# Fitting a minibinder to PtsN

How can a small protein grip a surface where charged and oily groups lie side by side? This site on PtsN, a putative PTS IIA-like nitrogen-regulatory protein from Methylocella silvestris, mixes arginines and acids with leucines and isoleucines. Covering the oily groups sheds water favorably, but covering a charge is costly unless it finds a partner. All structures and changes in binding described here are computed, not measured.

Target sequence: MTPEQIIGRDGVLLIEKTADKHALLATLAHRLAERAGCDEPALLAAVLKREALGSTGIGDGVAIPHARLANVKNPVGVLAILSRPVDFQAIDDKPVDVAVLLALPETGAGAALEALSCLSRRLRQSGLRADLRRAVSSGAAYEILCADRKP

Starting binder sequence: SSYRERLVEEFIEALEEPARKTPKISEPAETSMEDAVLELHRLASQDGDEREIERKIEEKISEVFEILLSDGDIDFPSVRQ

The two are predicted to dock like this:
């Protein structure tokens, strides 16, 4: 499983700013529901329920909000890069400007772990986040995400 | 550090097959594994006191194993040799 199998070309958003964490999650849920063909209110509710258990802001401006949802067959996600970071109550108290919202199948814990590890590993690769932040279009950001980066 | 990254990758790889082979893992256990993957990747990249960070990684790994072992439906073949 690769990051580009989870995030399609039409799943990358460049966002200037959002009002707050909830607004960001609602924007991502809207795009993801369109891509996945799933129920947008149900997706947003599931994501908010999961986030209430503890922030998915993993530090250095990155968050991977996620939820399990009925009728999702494979992990699917959308990537947002924000020009103005938003408070996400991340573990390192830094605001988030790179976020991936991930919808997961209700069953198959192995697939969920693989998807989260794949995205976490990719977003932690040296230089990737800096390149994404400099992307001038969603297409450019997608090409950066798909580029093979060796250590 | 590369040691921290290797430790995290080895743990996650060790979880993938048992998790895939266990068709019904409890929702609390699934959430704990997902949280652990995210936290472990964060700790692997964190700046700071190397010994403290490594201790936190090892503590998180132990916490996940305790939760998984207490879940009656999870079978880790490598543990039962």
């Amino acid at each position: 499983m690769t990051p580009e199998q989870i995030i399609g070309r039409d799943g990358v958003l460049l966002i200037e700013k959002t009002a707050d964490k909830h607004a960001l999650l609602a924007t991502l849920a809207h795009r993801l529901a369109e891509r996945a063909g799933c129920d947008e209110p149900a997706l947003l509710a599931a994501v908010l329920k999961r986030e209430a258990l503890g922030s998915t802001g993993i530090g250095d401006g990155v968050a991977i909000p996620h939820a399990r949802l009925a009728n999702v067959k494979n992990p699917v996600g959308v990537l947002a890069i924000l020009s103005r970071p938003v408070d996400f109550q991340a573990i390192d108290d830094k605001p988030v400007d790179v976020a991936v919202l991930l919808a997961l199948p209700e069953t198959g814990a192995g697939a969920a772990l693989e998807a989260l590890s794949c995205l976490s590993r990719r977003l932690r690769q040296s230089g990737l986040r800096a390149d994404l932040r400099r992307a001038v279009s969603s297409g450019a950001a997608y090409e950066i995400l798909c580029a093979d980066r060796k250590p | 550090s590369s040691y921290r990254e290797r430790l995290v990758e080895e743990f996650i790889e060790a979880l993938e097959e048992p998790a895939r082979k266990t068709p019904k893992i409890s929702e609390p256990a699934e959430t704990s594994m997902e949280d652990a993957v995210l936290e472990l990747h964060r700790l692997a990249s964190q700046d700071g006191d190397e010994r403290e960070i490594e201790r936190k990684i090892e503590e998180k790994i132990s916490e996940v194993f305790e939760i998984l072992l207490s879940d009656g439906d999870i079978d880790f073949p490598s543990v039962r040799q």

Each candidate is compared with the baseline, the best design so far. Substitutions are always in the 81-residue binder.

## Candidate 1

Ala19→Gly, Glu30→Asp, Glu34→Asn and Leu38→Phe together give a predicted loss, with no reliable placement on the target. In the baseline, Ala19 on helix 1 rests against target Ala109. On helix 2, both glutamates form salt bridges with target Arg68, and Leu38 meets target Ile58 and Leu116. Shorter side chains may not reach the arginine, and phenylalanine may crowd its neighbors.

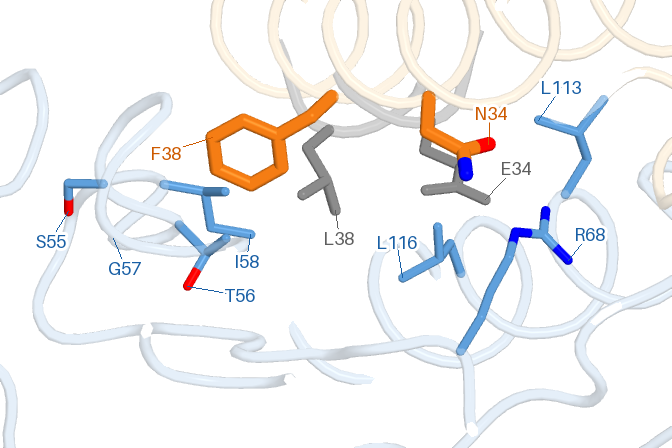
Leu38→Phe and Glu34→Asn, laid onto the baseline pose near target Ile58, Arg68 and Leu116, with old side chains gray, new ones orange and target residues blue. These views use one predicted model apiece and draw its polar contacts as dashes; some don't hold up in repeat predictions, and the text doesn't count them.

## Candidate 2

Glu9→Gln, Ile25→Tyr, Glu30→Asp and Glu34→Leu are predicted to impair binding. Glu9, on helix 1, normally pairs with target Arg121, while loop residue Ile25 only grazes target Ala109. The new pose is uncertain, but removing the charges at 9 and 34 rules out their salt bridges, a plausible cost.

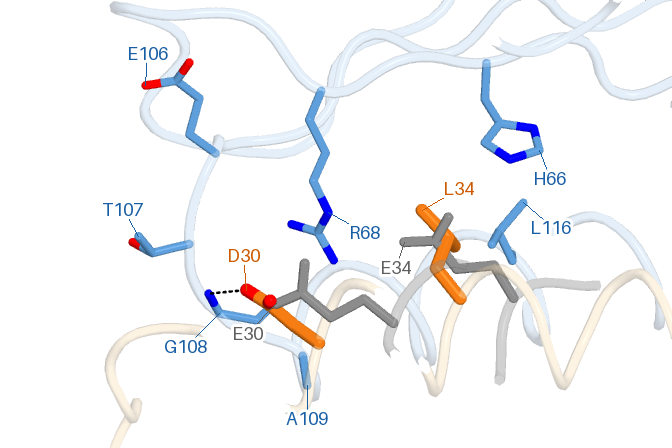
Glu34→Leu and Glu30→Asp near target His66, Arg68 and Ala109.

## Candidate 3

The combination of Ala19→Val, Arg20→Phe, Met33→Lys and Glu34→Asp is predicted to be deleterious, and no dependable complex emerges. Arg20, on helix 1, hardly reaches the target, whereas Met33, on helix 2, lies against target Leu113. Lysine would bring a charge to that oily contact, and aspartate keeps Glu34's charge with less reach.

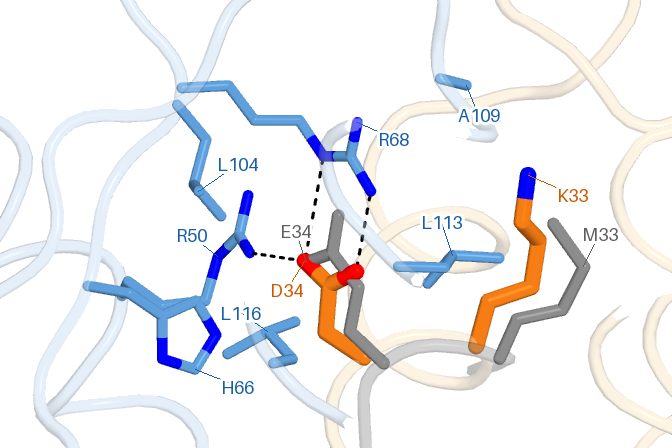
Glu34→Asp and Met33→Lys near target Arg68, Leu113 and Leu116.

## Candidate 4

Met33→Phe with Arg42→Gln is expected to reduce affinity. These helix 2 residues contact target Leu113 and Ile91, respectively, in the baseline. Without a trustworthy new pose, we can only suspect that a rigid ring fits less easily than methionine, or that glutamine is too short.

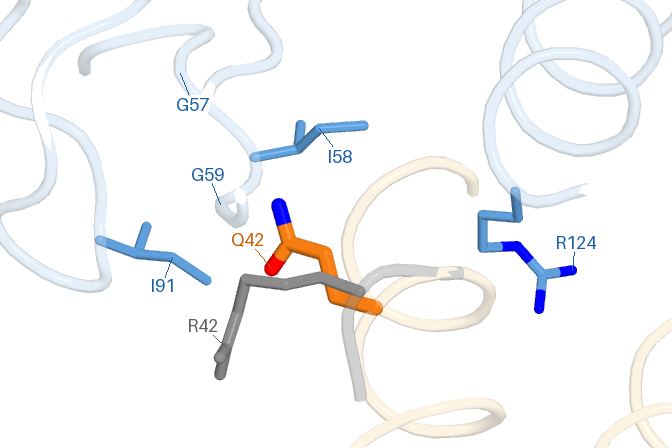
Arg42→Gln near target Ile58, Ile91 and Arg124.

## Candidate 5

A predicted loss follows Val37→Pro and Arg42→His, and the binding geometry is unresolved. Val37 sits within helix 2, against target Leu116 and Ser117. Proline lacks the backbone hydrogen a helix needs and may distort it, while histidine lacks arginine's length and dependable charge.

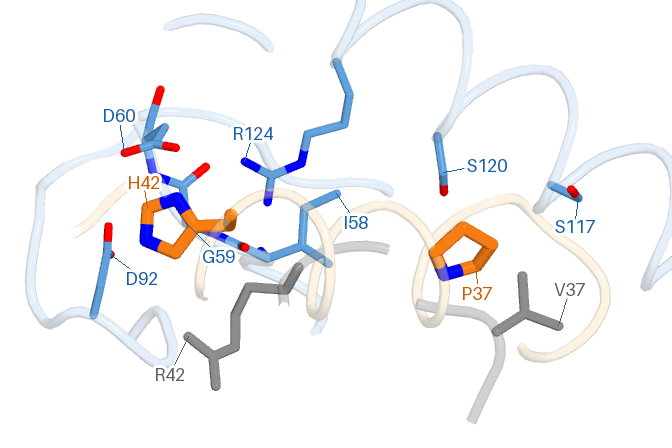
Val37→Pro and Arg42→His, laid onto the baseline pose near target Asp60, Asp92 and Ser117.

## Candidate 6

Glu16→Met, Arg20→Lys, Glu34→Lys and Leu38→Glu are predicted to impair binding, leaving no convincing arrangement. Glu16 and Arg20 of helix 1 only skim target Gly110. The likelier culprits are on helix 2, where Lys34 would face the like charge of target Arg68 and Glu38 would put an acid against target Ile58 and Leu116.

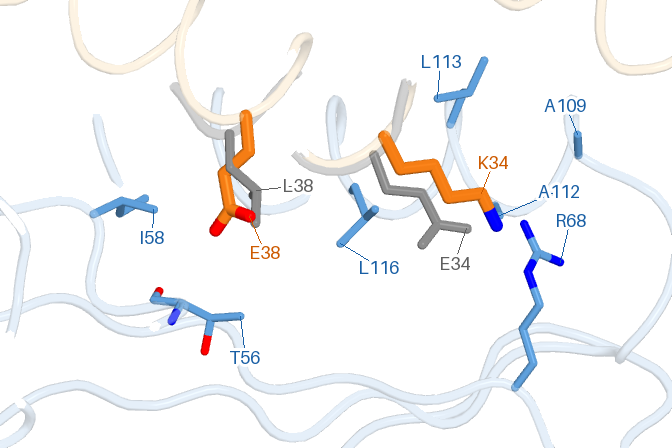
Glu34→Lys and Leu38→Glu, laid onto the baseline pose near target Ile58, Arg68 and Leu116.

## Candidate 7

Ile12→Leu with Glu30→Tyr is predicted to be neutral, so the baseline stays. Position 12, on helix 1, brushes target Ser117 either way. Tyr30 gives up the salt bridge but leans on target Arg68 and hydrogen-bonds to the backbone of target Ala109. Binder Glu27 now pairs with Arg68, which may help make the charge at 30 dispensable.

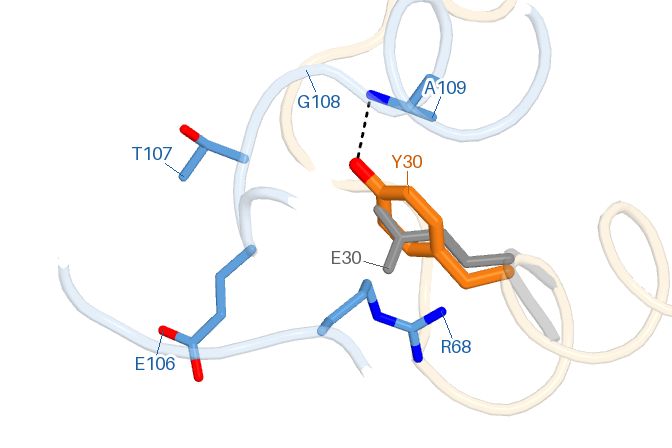
Glu30→Tyr near target Arg68 and Ala109.

## Candidate 8

Ile12→Val, Glu39→Arg, Gln46→Leu and Ser70→Ala yield a predicted gain and become the baseline. Val12 settles against target Ser117, and Arg39, on helix 2, against target Ile91; both contacts were marginal before. Positions 46, in a loop, and 70, on helix 3, make no lasting contact. Closer packing may help, though no single substitution can be credited.

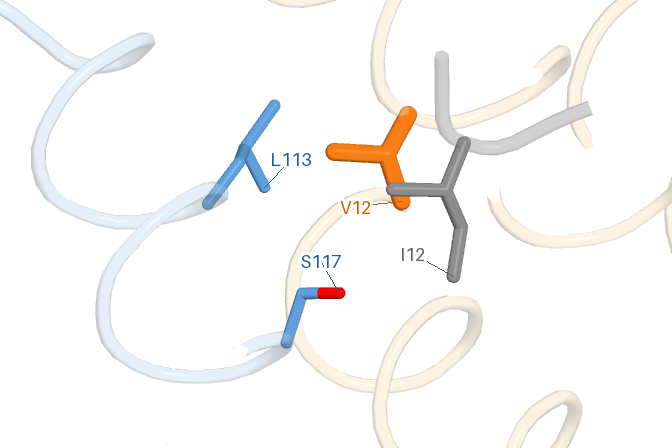
Ile12→Val near target Leu113 and Ser117.

## Candidate 9

Arg20→Tyr, Thr31→Ala, Leu38→Val and Arg42→Tyr cause a large predicted loss, with no credible pose. In this baseline, Thr31 on helix 2 touches target Leu53, Leu38 nestles among target Thr56, Ile58, Ile64 and Leu116, and Arg42 pairs with target Asp60 and Asp92. Valine may underfill that pocket, and tyrosine cannot replace the salt bridges.

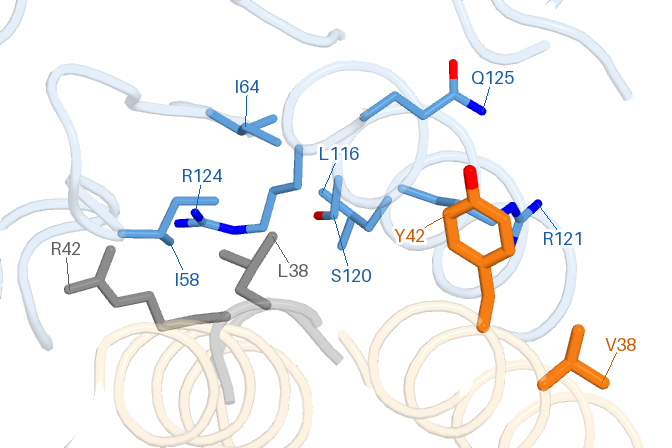
Arg42→Tyr and Leu38→Val, laid onto the baseline pose near target Ile58, Ile64 and Arg124.

## Candidate 10

Glu9→Ser with Ile25→Leu is expected to reduce affinity. Before and after, these positions make only glancing contact with target Arg121 and Ala109, respectively. Binder Glu16 slips off target Gly110, but the contacts do not clearly explain the result.

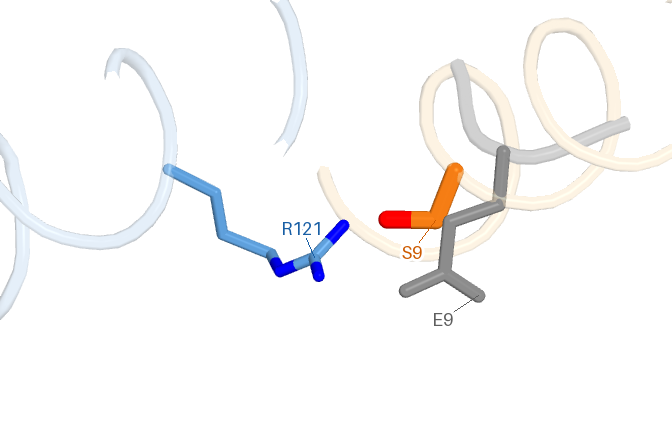
Glu9→Ser near target Arg121.

## Candidate 11

Ala19→Pro, Glu27→Gln, Glu30→Met and Glu34→Asp are predicted to be strongly deleterious, and the binder cannot be placed reliably. In the baseline, Glu27 on helix 2 pairs with target Lys49, and Glu34 links target Arg50, His66 and Arg68. Aspartate may fall short of that network, while proline could disrupt helix 1.

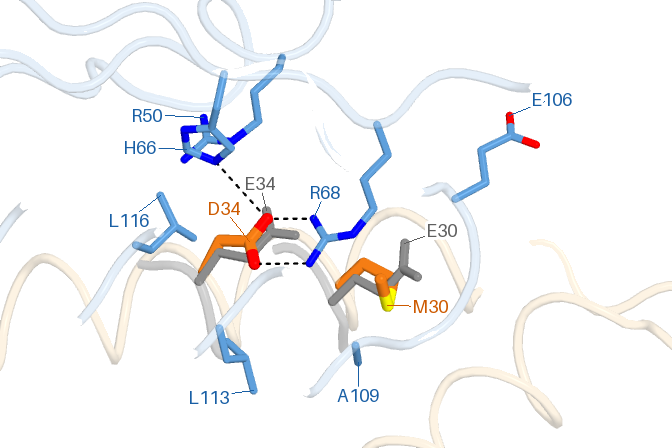
Glu34→Asp and Glu30→Met near target Arg50, His66 and Arg68.

## Candidate 12

Glu16→Lys with Arg20→Gly leaves predicted binding about the same and is not kept. Lys16 turns a like-charge encounter with target Glu114 into a salt bridge, while Gly20 makes no steady contact. Elsewhere, binder Glu34 loses its bridge to target Arg50, and Arg42 its bridge to target Asp60, perhaps offsetting the benefit.

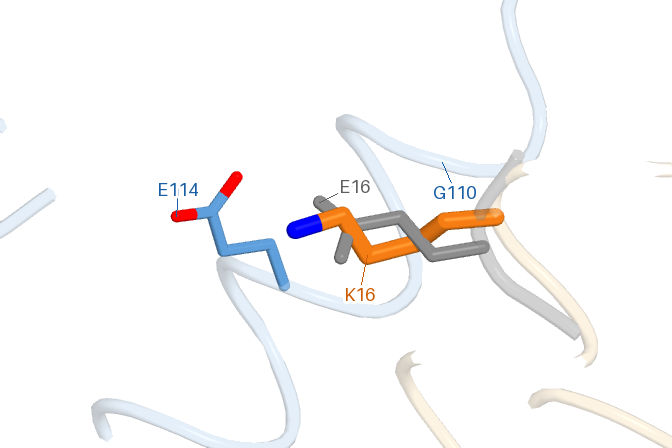
Glu16→Lys near target Gly110 and Glu114.

## Candidate 13

Glu16→Ile, His41→Asn, Pro77→Ala and Ser78→Glu are predicted to be neutral, and the baseline stands. Ile16 covers target Gly110 and Glu114 without repulsion, and binder Arg20 now pairs with Glu114. However, Asn41 on helix 2 retains only target Ser120, losing histidine's hydrogen bond to Ser117 and its contact with Arg121. These effects may cancel. Loop positions 77 and 78 stay clear of the target.

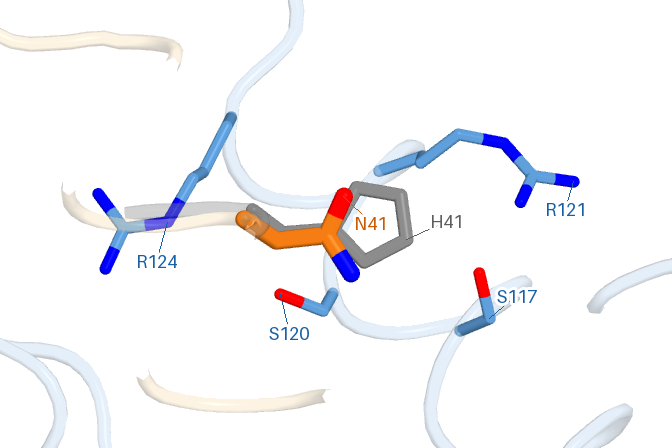
His41→Asn near target Ser117, Ser120 and Arg121.

## Candidate 14

Thr31→Trp with Val37→Tyr is expected to reduce affinity sharply. The small originals fit against target Leu53, and target Leu116 and Ser117, respectively. No firm pose is found, and the large rings may simply hold helix 2 away from the surface.

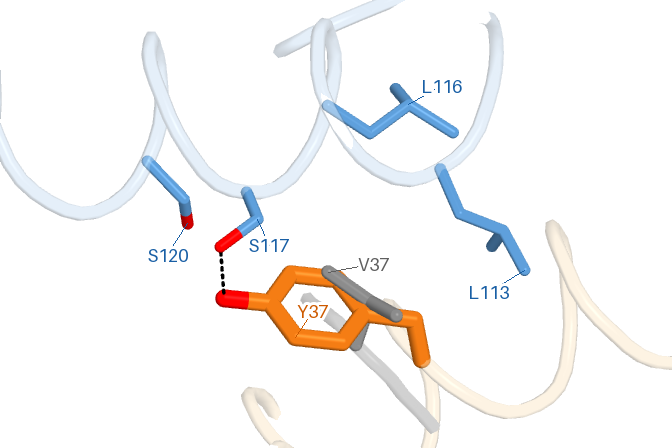
Val37→Tyr near target Leu113, Leu116 and Ser117.

## Candidate 15

Glu10→Arg, Glu16→Ile, Glu30→Val and Gly72→Ser bring a large predicted gain, and all are carried forward. Ile16 again removes the repulsion with target Glu114, which pairs with binder Arg20. Val30 trades its salt bridge for packing against target Arg68 and Ala109, while binder Glu27 and Thr31 supply Arg68 with polar partners. Binder Glu34 loses its links to target Arg50 and His66. Position 10, on helix 1, and loop position 72 have no steady contact.

Unlike in candidate 13, Ile16 comes with His41 intact. That may matter, but the other substitutions differ too.

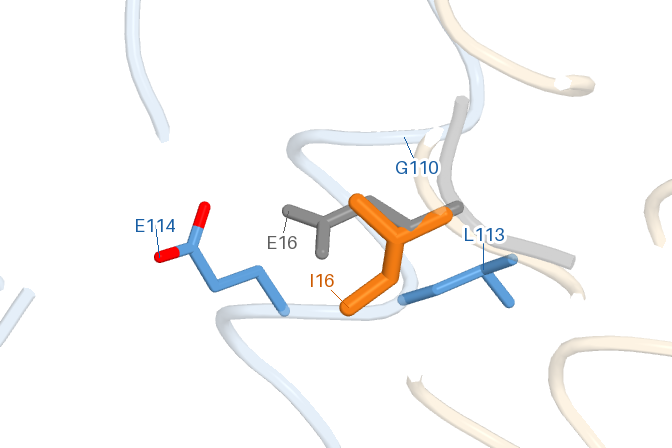
Glu16→Ile near target Gly110, Leu113 and Glu114.

## Candidate 16

Leu7→Ala with Glu27→Ser is predicted to improve binding and sets a new baseline. Ser27 replaces the salt bridge to target Arg68 with hydrogen bonds from both its side chain and its backbone, which may suit the space better. Binder Glu9 and Glu34 gain packing against target Arg121 and Ala112, respectively. Ala7, on helix 1, stays off the target but could contribute indirectly.

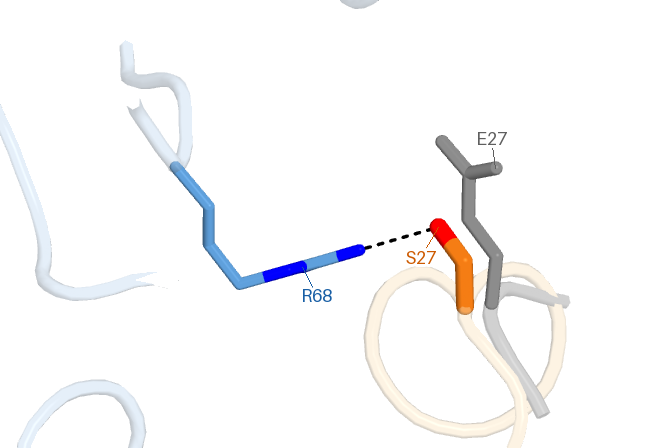
Glu27→Ser beside target Arg68.

## Candidate 17

A large predicted loss accompanies Ala19→Phe and Ser45→Glu, with no well-defined complex. Ala19's methyl group meets target Ala109, where a ring may not fit. Ser45, at the end of helix 2, has only a faint contact with target Arg124, and any benefit from an acid there cannot be judged.

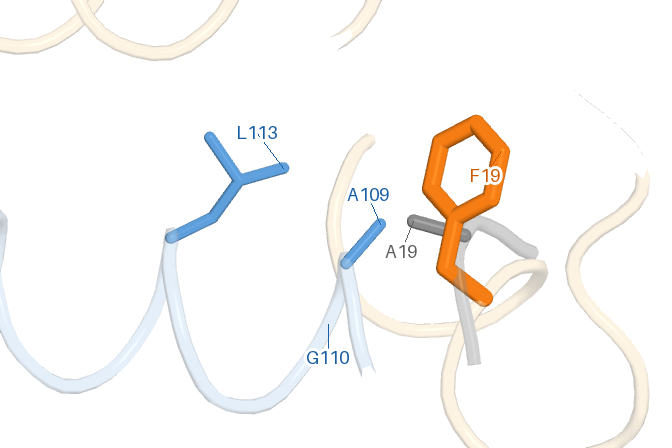
Ala19→Phe near target Ala109, Gly110 and Leu113.

## Candidate 18

Val12→Tyr with Ala19→Met is predicted to impair binding severely, and the pose is again unreliable. Both add bulk to helix 1, where Val12 skims target Leu113 and Ser117 and Ala19 abuts target Ala109. Crowding is a reasonable guess at either position.

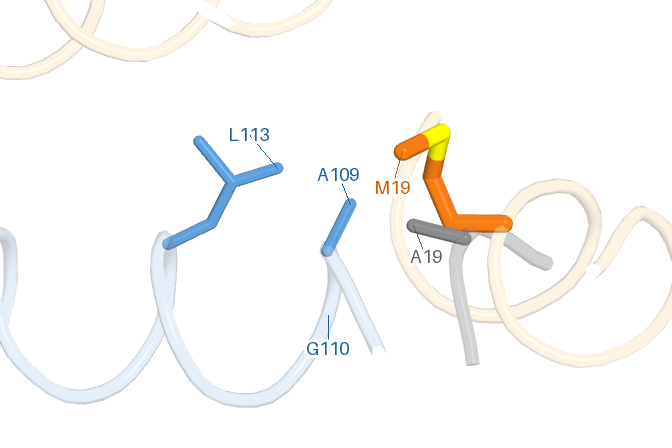
Ala19→Met near target Ala109, Gly110 and Leu113.

## What the predictions favor

The best design is candidate 16, which combines its own substitutions with those of candidates 8 and 15. It shows a large predicted gain over the start and a confidently modelled interface.

Final binder sequence: SSYRERAVERFVEALIEPARKTPKISSPAVTSMEDAVLRLHRLASLDGDEREIERKIEEKISEVFEILLADSDIDFPSVRQ

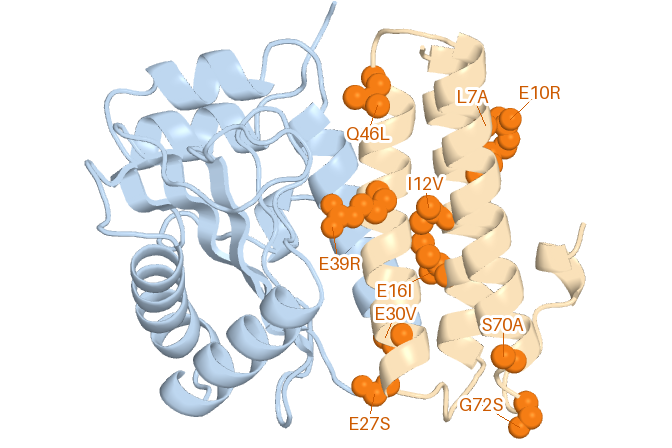
The final complex, with the target pale blue, the binder pale orange and side chains that differ from the start as orange spheres.

Helix 2 carries most of the interface. The predictions favor nonpolar side chains of modest size at its center: Met33 against target Leu113, Val37 against target Leu116 and Ser117, and Leu38 in the pocket by target Ile58. Binder His41 adds a hydrogen bond to target Ser117.

Around this core, they favor long, complementary charges: Glu34 for target Arg68, and Arg42 for target Asp60 and Asp92. Binder Asp35 and Glu9 pair with target Arg50 and Arg121. Not every contact with Arg68 needs an acid, since the best design also surrounds it with small polar Ser27 and Thr31 and nonpolar Val30.

On helix 1, the preferred arrangement is uncharged Ile16 and positive Arg20 by target Glu114, with alanine at 19. Every candidate that replaces Ala19, Glu34, Leu38 or Arg42 is predicted to bind less well, although none changes one of them alone. With that caveat, the predictions argue against prolines within these helices, charges in the oily core, and bulky rings at positions 19, 31, 37 and 38.